Interviewer: The target is a metalloregulator ArsR/SmtB family transcription factor from Pelagibacterium: MTEIGVIGANSVVSTQDRNSVIFTAISDPHRRAIVERLARNGPMTVGELSTPFAISAPAISRHLKVLEAAGVVRRTVDRQWRVCQLELAGLRQVRSWLETVLTAND

The starting minibinder is: DEEESDVERKFREFIAELYQEYRRERRKNKGGKGPETIEKILRRGREFIAEIDDLDDLRDLFLEFIDIMIIEFLAELRSQ

Backbone model:
């Protein structure tokens, strides 16, 4: 007879906060475009993400901060370049939860 | 279950059909029409849902579901 109830309560609070942060992070069409480019191409520098010219470098930097804070993107070093990289774990958890809520036929 | 509004039920049915078609086309992709068809199905579904001016929060959840499916699909393509 262990601490099962305590574990469940902590999981619920953390999941709701994370889902809300991720939802906000990808609700913006520019941030979705950044995320889709990372998904399609793999790690990219800020310079590469600013191309084509439709999104300015300062705007990209602001969007990346929001995505990074949400855990959707992280920055790493590839050789001597700083690259942005997609993190799918949180997105997969949100998608799995949404699948249960939106497509369940119970 | 039968107490859902007619609009909400149609949204859920649309999403369920979209998801099943997505899954079906993914299985065919190795010998079939390829990833462009799957991406088009998801983007068309997104456009349809985005134009509906009803069920605000529920619509946004449907949009997020589709958006994440697109992101995951694109990442899956790259790993193949």
């Amino acid at each position: 007879m262990t601490e099962i109830g305590v574990i469940g309560a902590n999981s619920v609070v953390s999941t709701q906060d994370r889902n809300s942060v991720i939802f906000t992070a990808i609700s913006d069409p520019h941030r979705r475009a950044i995320v889709e480019r990372l998904a399609r191409n793999g790690p990219m520098t800020v310079g590469e993400l600013s191309t084509p010219f439709a999104i300015s470098a300062p705007a990209i930097s602001r969007h990346l901060k929001v995505l990074e804070a949400a855990g959707v993107v992280r920055r790493t070093v590839d050789r001597q370049w700083r690259v942005c990289q997609l993190e799918l774990a949180g997105l997969r958890q949100v998608r799995s939860w949404l699948e249960t809520v939106l497509t369940a036929n119970d | 279950d039968e107490e859902e509004s007619d609009v909400e039920r149609k949204f859920r049915e649309f999403i369920a059909e979209l998801y099943q078609e997505y899954r079906r086309e993914r299985r065919k992709n190795k010998g079939g029409k390829g990833p462009e068809t799957i991406e088009k199905i998801l983007r068309r579904g997104r456009e349809f849902i985005a134009e509906i001016d009803d069920l605000d929060d529920l619509r946004d959840l449907f949009l997020e579901f589709i958006d994440i499916m697109i992101i995951e699909f694109l990442a899956e393509l790259r790993s193949q």

Designer: Every structure and effect here is computed, and none is confirmed by experiment.

Interviewer: Is L61I/F65N an upgrade over the starting binder?

Designer: No, it's a large predicted downgrade, with no reliable bound arrangement. In the parent sequence, both residues lie on helix 3 against the target's L98 and L102, and F65 also reaches R95, E99 and T103. Small, polar asparagine probably covers this greasy patch poorly, though either change could be responsible.

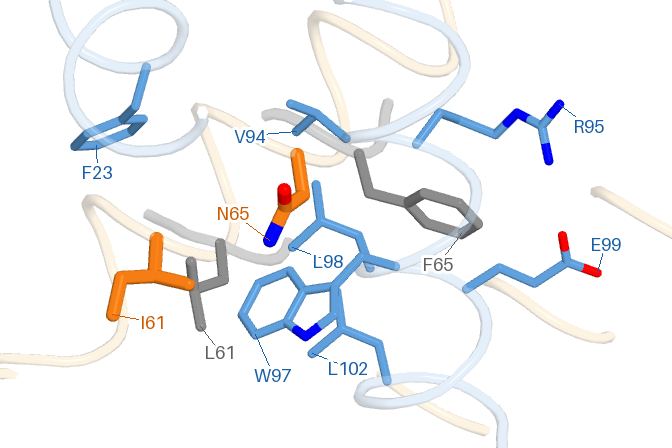
L61I/F65N overlaid on the parent pose near target L98, E99 and L102, with old side chains gray, new ones orange and target residues blue. These views use one predicted model apiece and draw its polar contacts as dashes; some don't hold up in repeat predictions, and the text doesn't count them.

Interviewer: How would you describe the impact of L61I/E72L?

Designer: Negative, the prediction says. Isoleucine at 61 loses steady contact with the target. Leucine at 72, also on helix 3, meets the target's L91, R92 and R95 but cannot keep glutamate's salt bridge to R95. Either loss could matter.

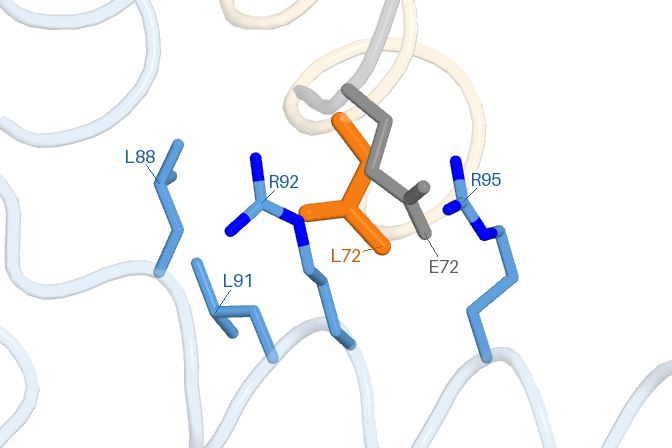
E72L beside target L91, R92 and R95.

Interviewer: How does L74Y alter recognition of the target?

Designer: Predicted recognition worsens sharply. On helix 3, L74 rests against the target's E36, A39 and R40. Tyrosine keeps those neighbours and adds a hydrogen bond to R40, so the contacts don't explain the drop. Perhaps the ring fits less comfortably.

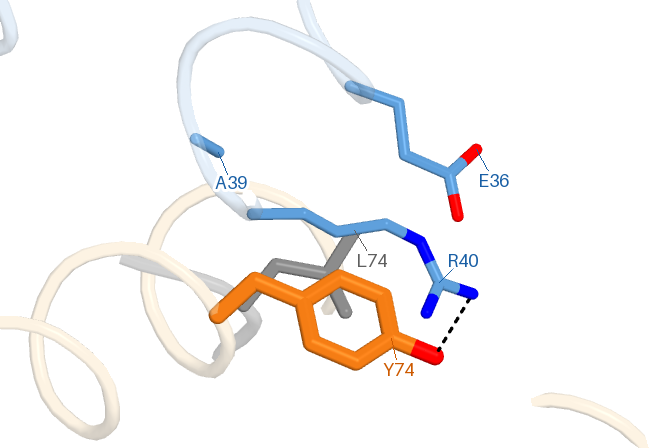
L74Y beside target E36, A39 and R40.

Interviewer: In what direction, if any, would Y19T/I68Q move binding?

Designer: Steeply downward in the prediction, which finds no convincing pose. Y19, on helix 1, hydrogen bonds to the target's E99, and threonine is probably too short for that. I68, on helix 3, nestles among the target's I26, L91, V94 and R95, mostly nonpolar surroundings for glutamine. The effects can't be separated.

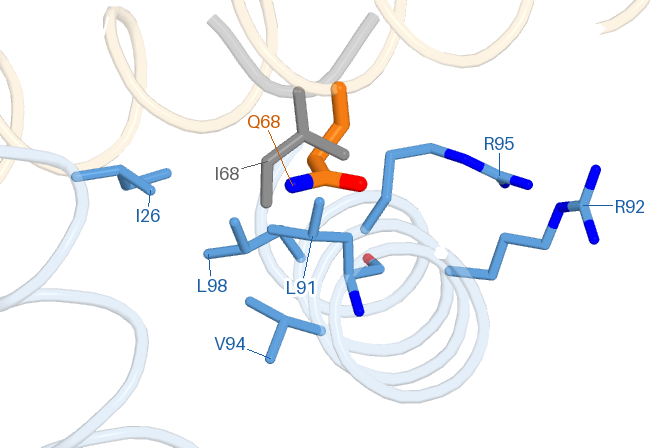
I68Q overlaid on the parent pose near target I26, L91, V94 and R95.

Interviewer: Is R46K/L58Q an upgrade?

Designer: No, it's a severe predicted downgrade, leaving the pose uncertain. R46, on helix 2, sits near the target's similarly charged R32, and lysine keeps that charge. L58, on helix 3, only grazes the target's L102. Such modest contacts don't account for the result, though leucine might support the binder's own fold.

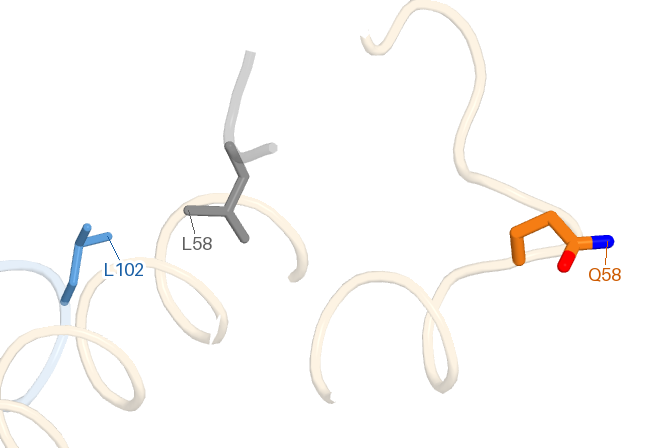
L58Q overlaid on the parent pose near target L102.

Interviewer: What impact does E8K have?

Designer: Negligible, most likely, for predicted binding. E8, on helix 1, has no lasting target contact, while lysine forms a salt bridge with the target's terminal D106. The binder's R12 shifts its hydrogen bonding from the target backbone at V101 and L102 to T103. An exposed charge pair may be worth little, and the parent sequence stays.

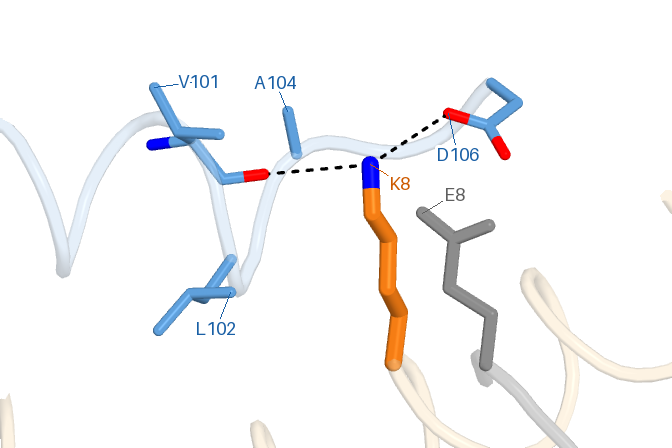
E8K near target V101, L102 and D106, with the old binder overlaid on the new pose.

Interviewer: What does A75W/R78L do to recognition?

Designer: It becomes far worse in the prediction, with no trustworthy placement. Late in helix 3, A75 tucks against the target's A39 and L88, where tryptophan may be too big. R78 hydrogen bonds to the target's A39 backbone and lies along R40, N41 and G42. Leucine's side chain can't make that bond, so both changes are suspects.

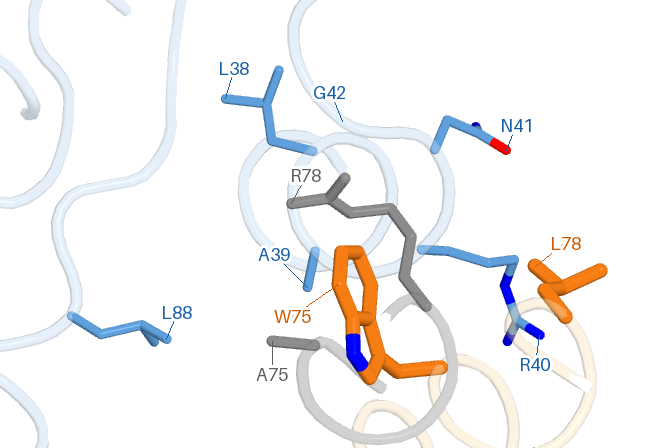
A75W/R78L overlaid on the parent pose near target A39, R40, N41 and L88.

Interviewer: Which way would A75G/R78H move binding?

Designer: Far downward, as modelled. Glycine only skims the target's A39, L86 and L88, and it tends to weaken helices. Histidine stays along R40 to G42, bonding to the backbone of R40 instead of A39. Alanine may be the size that suits position 75, but neither replacement there comes alone.

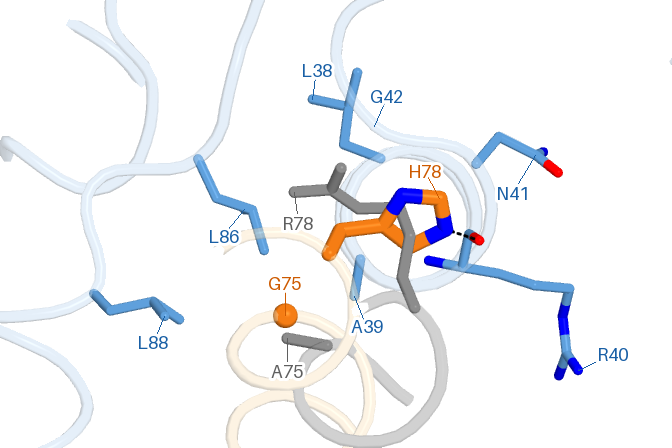
A75G/R78H near target A39, R40, L86 and L88.

Interviewer: Is Y19N/F65Y an upgrade?

Designer: No, it's a predicted downgrade. Asparagine at 19 loses the hydrogen bond to the target's E99 and finds no stable partner. Tyrosine at 65 keeps phenylalanine's contacts with R95, L98, E99 and L102, but loses T103. The missing bond may be the cost, though the added hydroxyl could contribute.

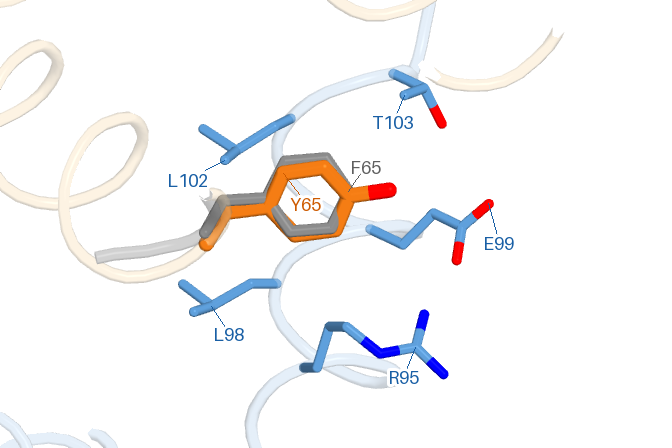
F65Y beside target R95, L98, E99, L102 and T103.

Interviewer: How would you describe the impact of Y19R/L74W?

Designer: Strongly negative, according to the prediction. Arginine trades tyrosine's hydrogen bond for a salt bridge with the target's E99. Tryptophan touches A39 and R40 but loses E36, and the binder's R12 lets go of the target backbone. The trouble with a ring at 74 echoes L74Y, although Y19R may share the blame.

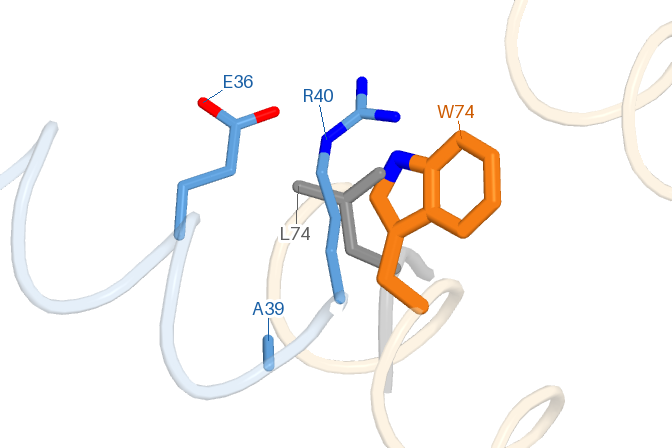
L74W beside target E36, A39 and R40.

Interviewer: How does F65W/I68W alter recognition?

Designer: Predicted recognition deteriorates badly, and no dependable pose emerges. The binder's F65 and I68 together cover the target helix from L91 to T103. Tryptophans are also hydrophobic, but their combined bulk may hold the helices apart.

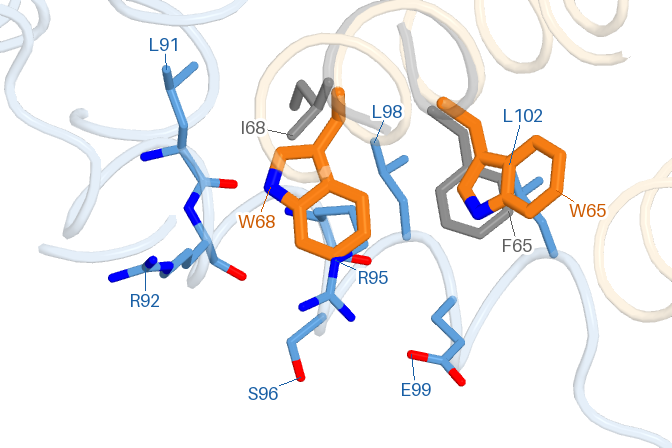
F65W/I68W overlaid on the parent pose near target L91, R95, L98 and L102.

Interviewer: Where would R78W move binding?

Designer: Downward, by the prediction. Tryptophan touches only the target's R40, giving up N41, G42 and the hydrogen bond to A39. A long, flexible arginine may follow this helix end and turn better than a rigid ring does.

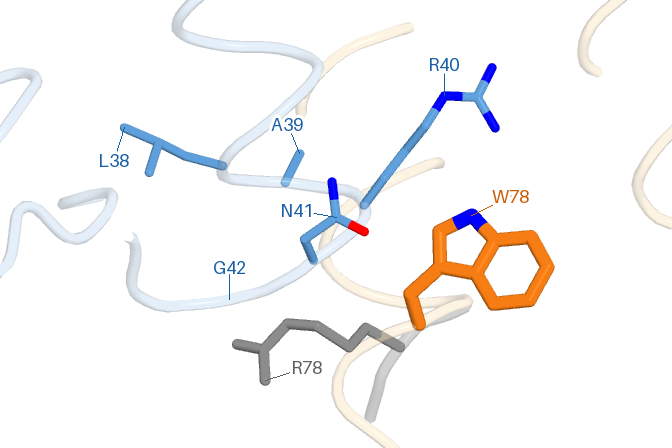
R78W near target A39, R40, N41 and G42.

Interviewer: Is L74W/R78Q an upgrade?

Designer: No, it's a predicted downgrade. Tryptophan again loses leucine's contact with the target's E36. Glutamine retains R40 and N41 but misses G42 and the A39 backbone, perhaps for lack of reach. Either change could explain it.

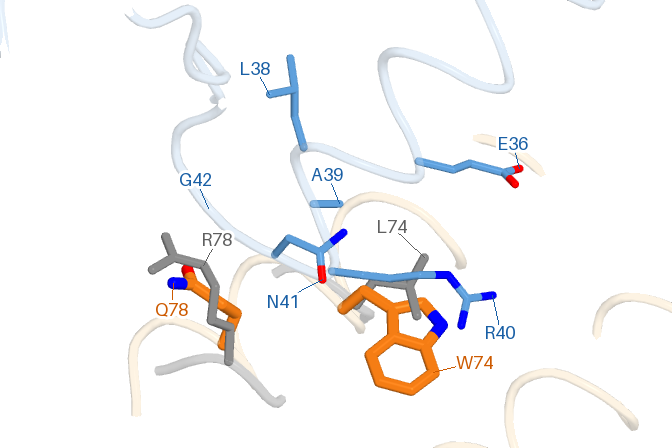
L74W/R78Q near target E36, A39, R40 and N41.

Interviewer: What is the impact of D1S/E64V?

Designer: Positive, the prediction says, so both changes enter the parent sequence. Position 1, at the binder's tip, has no steady target contact either way. On helix 3, E64 holds a charged side chain against the target's nonpolar F23 and L98, whereas valine meets F23, I26 and R32. Elsewhere, the binder's E76 gains a salt bridge to target R92, while R78 loses its bond to A39. Better hydrophobic matching at 64 is the likely cause, though that change isn't isolated.

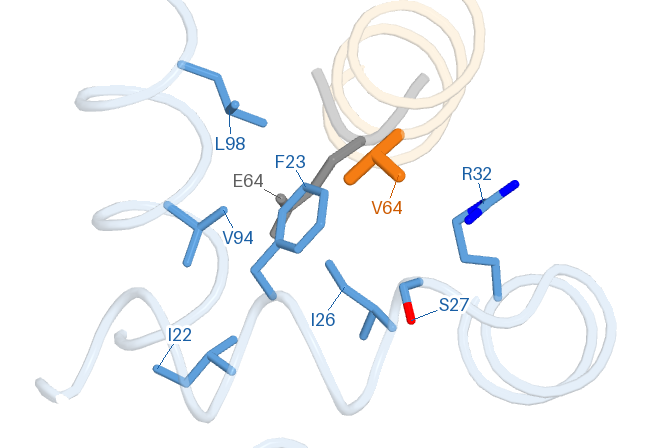
E64V near target F23, I26, R32 and L98.

Interviewer: How does L74Y alter recognition in this new parent sequence?

Designer: Predicted recognition worsens. Tyrosine again hydrogen bonds to the target's R40 and touches A39, but this time loses leucine's contact with E36. The extra bond apparently doesn't make up for a poorer fit.

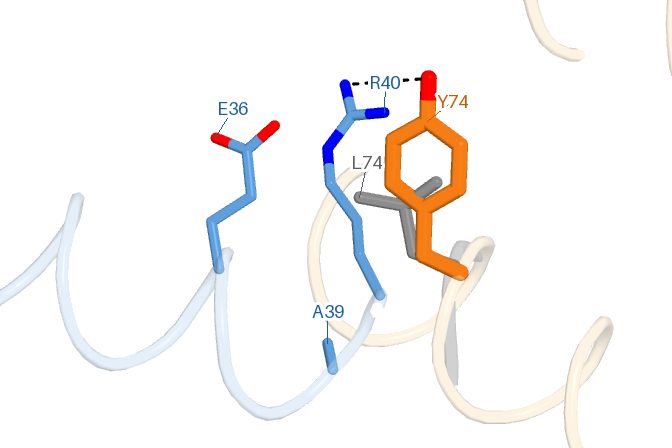
L74Y in the updated binder, beside target E36, A39 and R40.

Interviewer: In what direction would I70H move binding?

Designer: Upward in the prediction, and the change is kept. On helix 3, isoleucine just brushes the target's E36, and histidine lightly touches both E36 and R40. A polar ring may suit that charged rim. Meanwhile, the binder's I15 and L58 settle against target L102, but its E39 and R43 lose their salt bridges to R40 and E36. These mixed shifts leave the cause unclear.

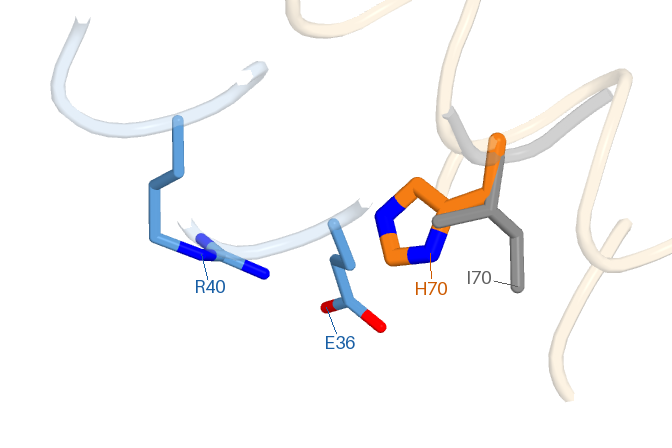
I70H beside target E36 and R40.

Interviewer: Which design comes out best overall?

Designer: The one carrying D1S/E64V/I70H, which has a confidently modelled interface and far better predicted binding than the start. Its sequence is: SEEESDVERKFREFIAELYQEYRRERRKNKGGKGPETIEKILRRGREFIAEIDDLDDLRDLFLVFIDIMHIEFLAELRSQ

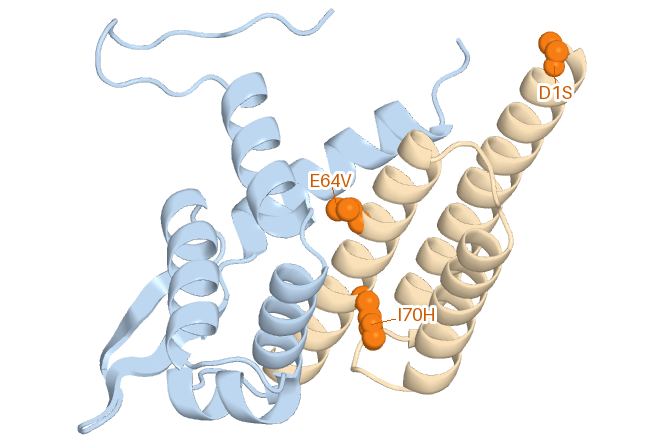
The final complex, with the target pale blue, the binder pale orange and side chains that differ from the start as orange spheres.

Interviewer: What does this target want from a binder?

Designer: The predictions favor a helix with a closely fitted hydrophobic face. The binder's L61, V64, F65 and I68 cover the target's F23, I26, V94, L98 and L102. Further along, I71, L74 and a small A75 meet V35, A39 and L88.

Around that core, they favor acidic binder residues facing the target's arginines, with D67 at R32, E72 at R92 and R95, and E76 at R92. The binder's Y19 hydrogen bonds to target E99, R12 holds the backbone at V101 and L102, and R78 lies along N41 and G42. Histidine is preferred over isoleucine at 70.

They disfavor large rings at binder position 74 and tryptophan at 78. With less certainty, because the changes come in pairs, they also disfavor asparagine at 65, glutamine at 68, tryptophan at either, resizing A75 and replacing Y19. An added hydrogen bond or salt bridge does not by itself mean better predicted binding.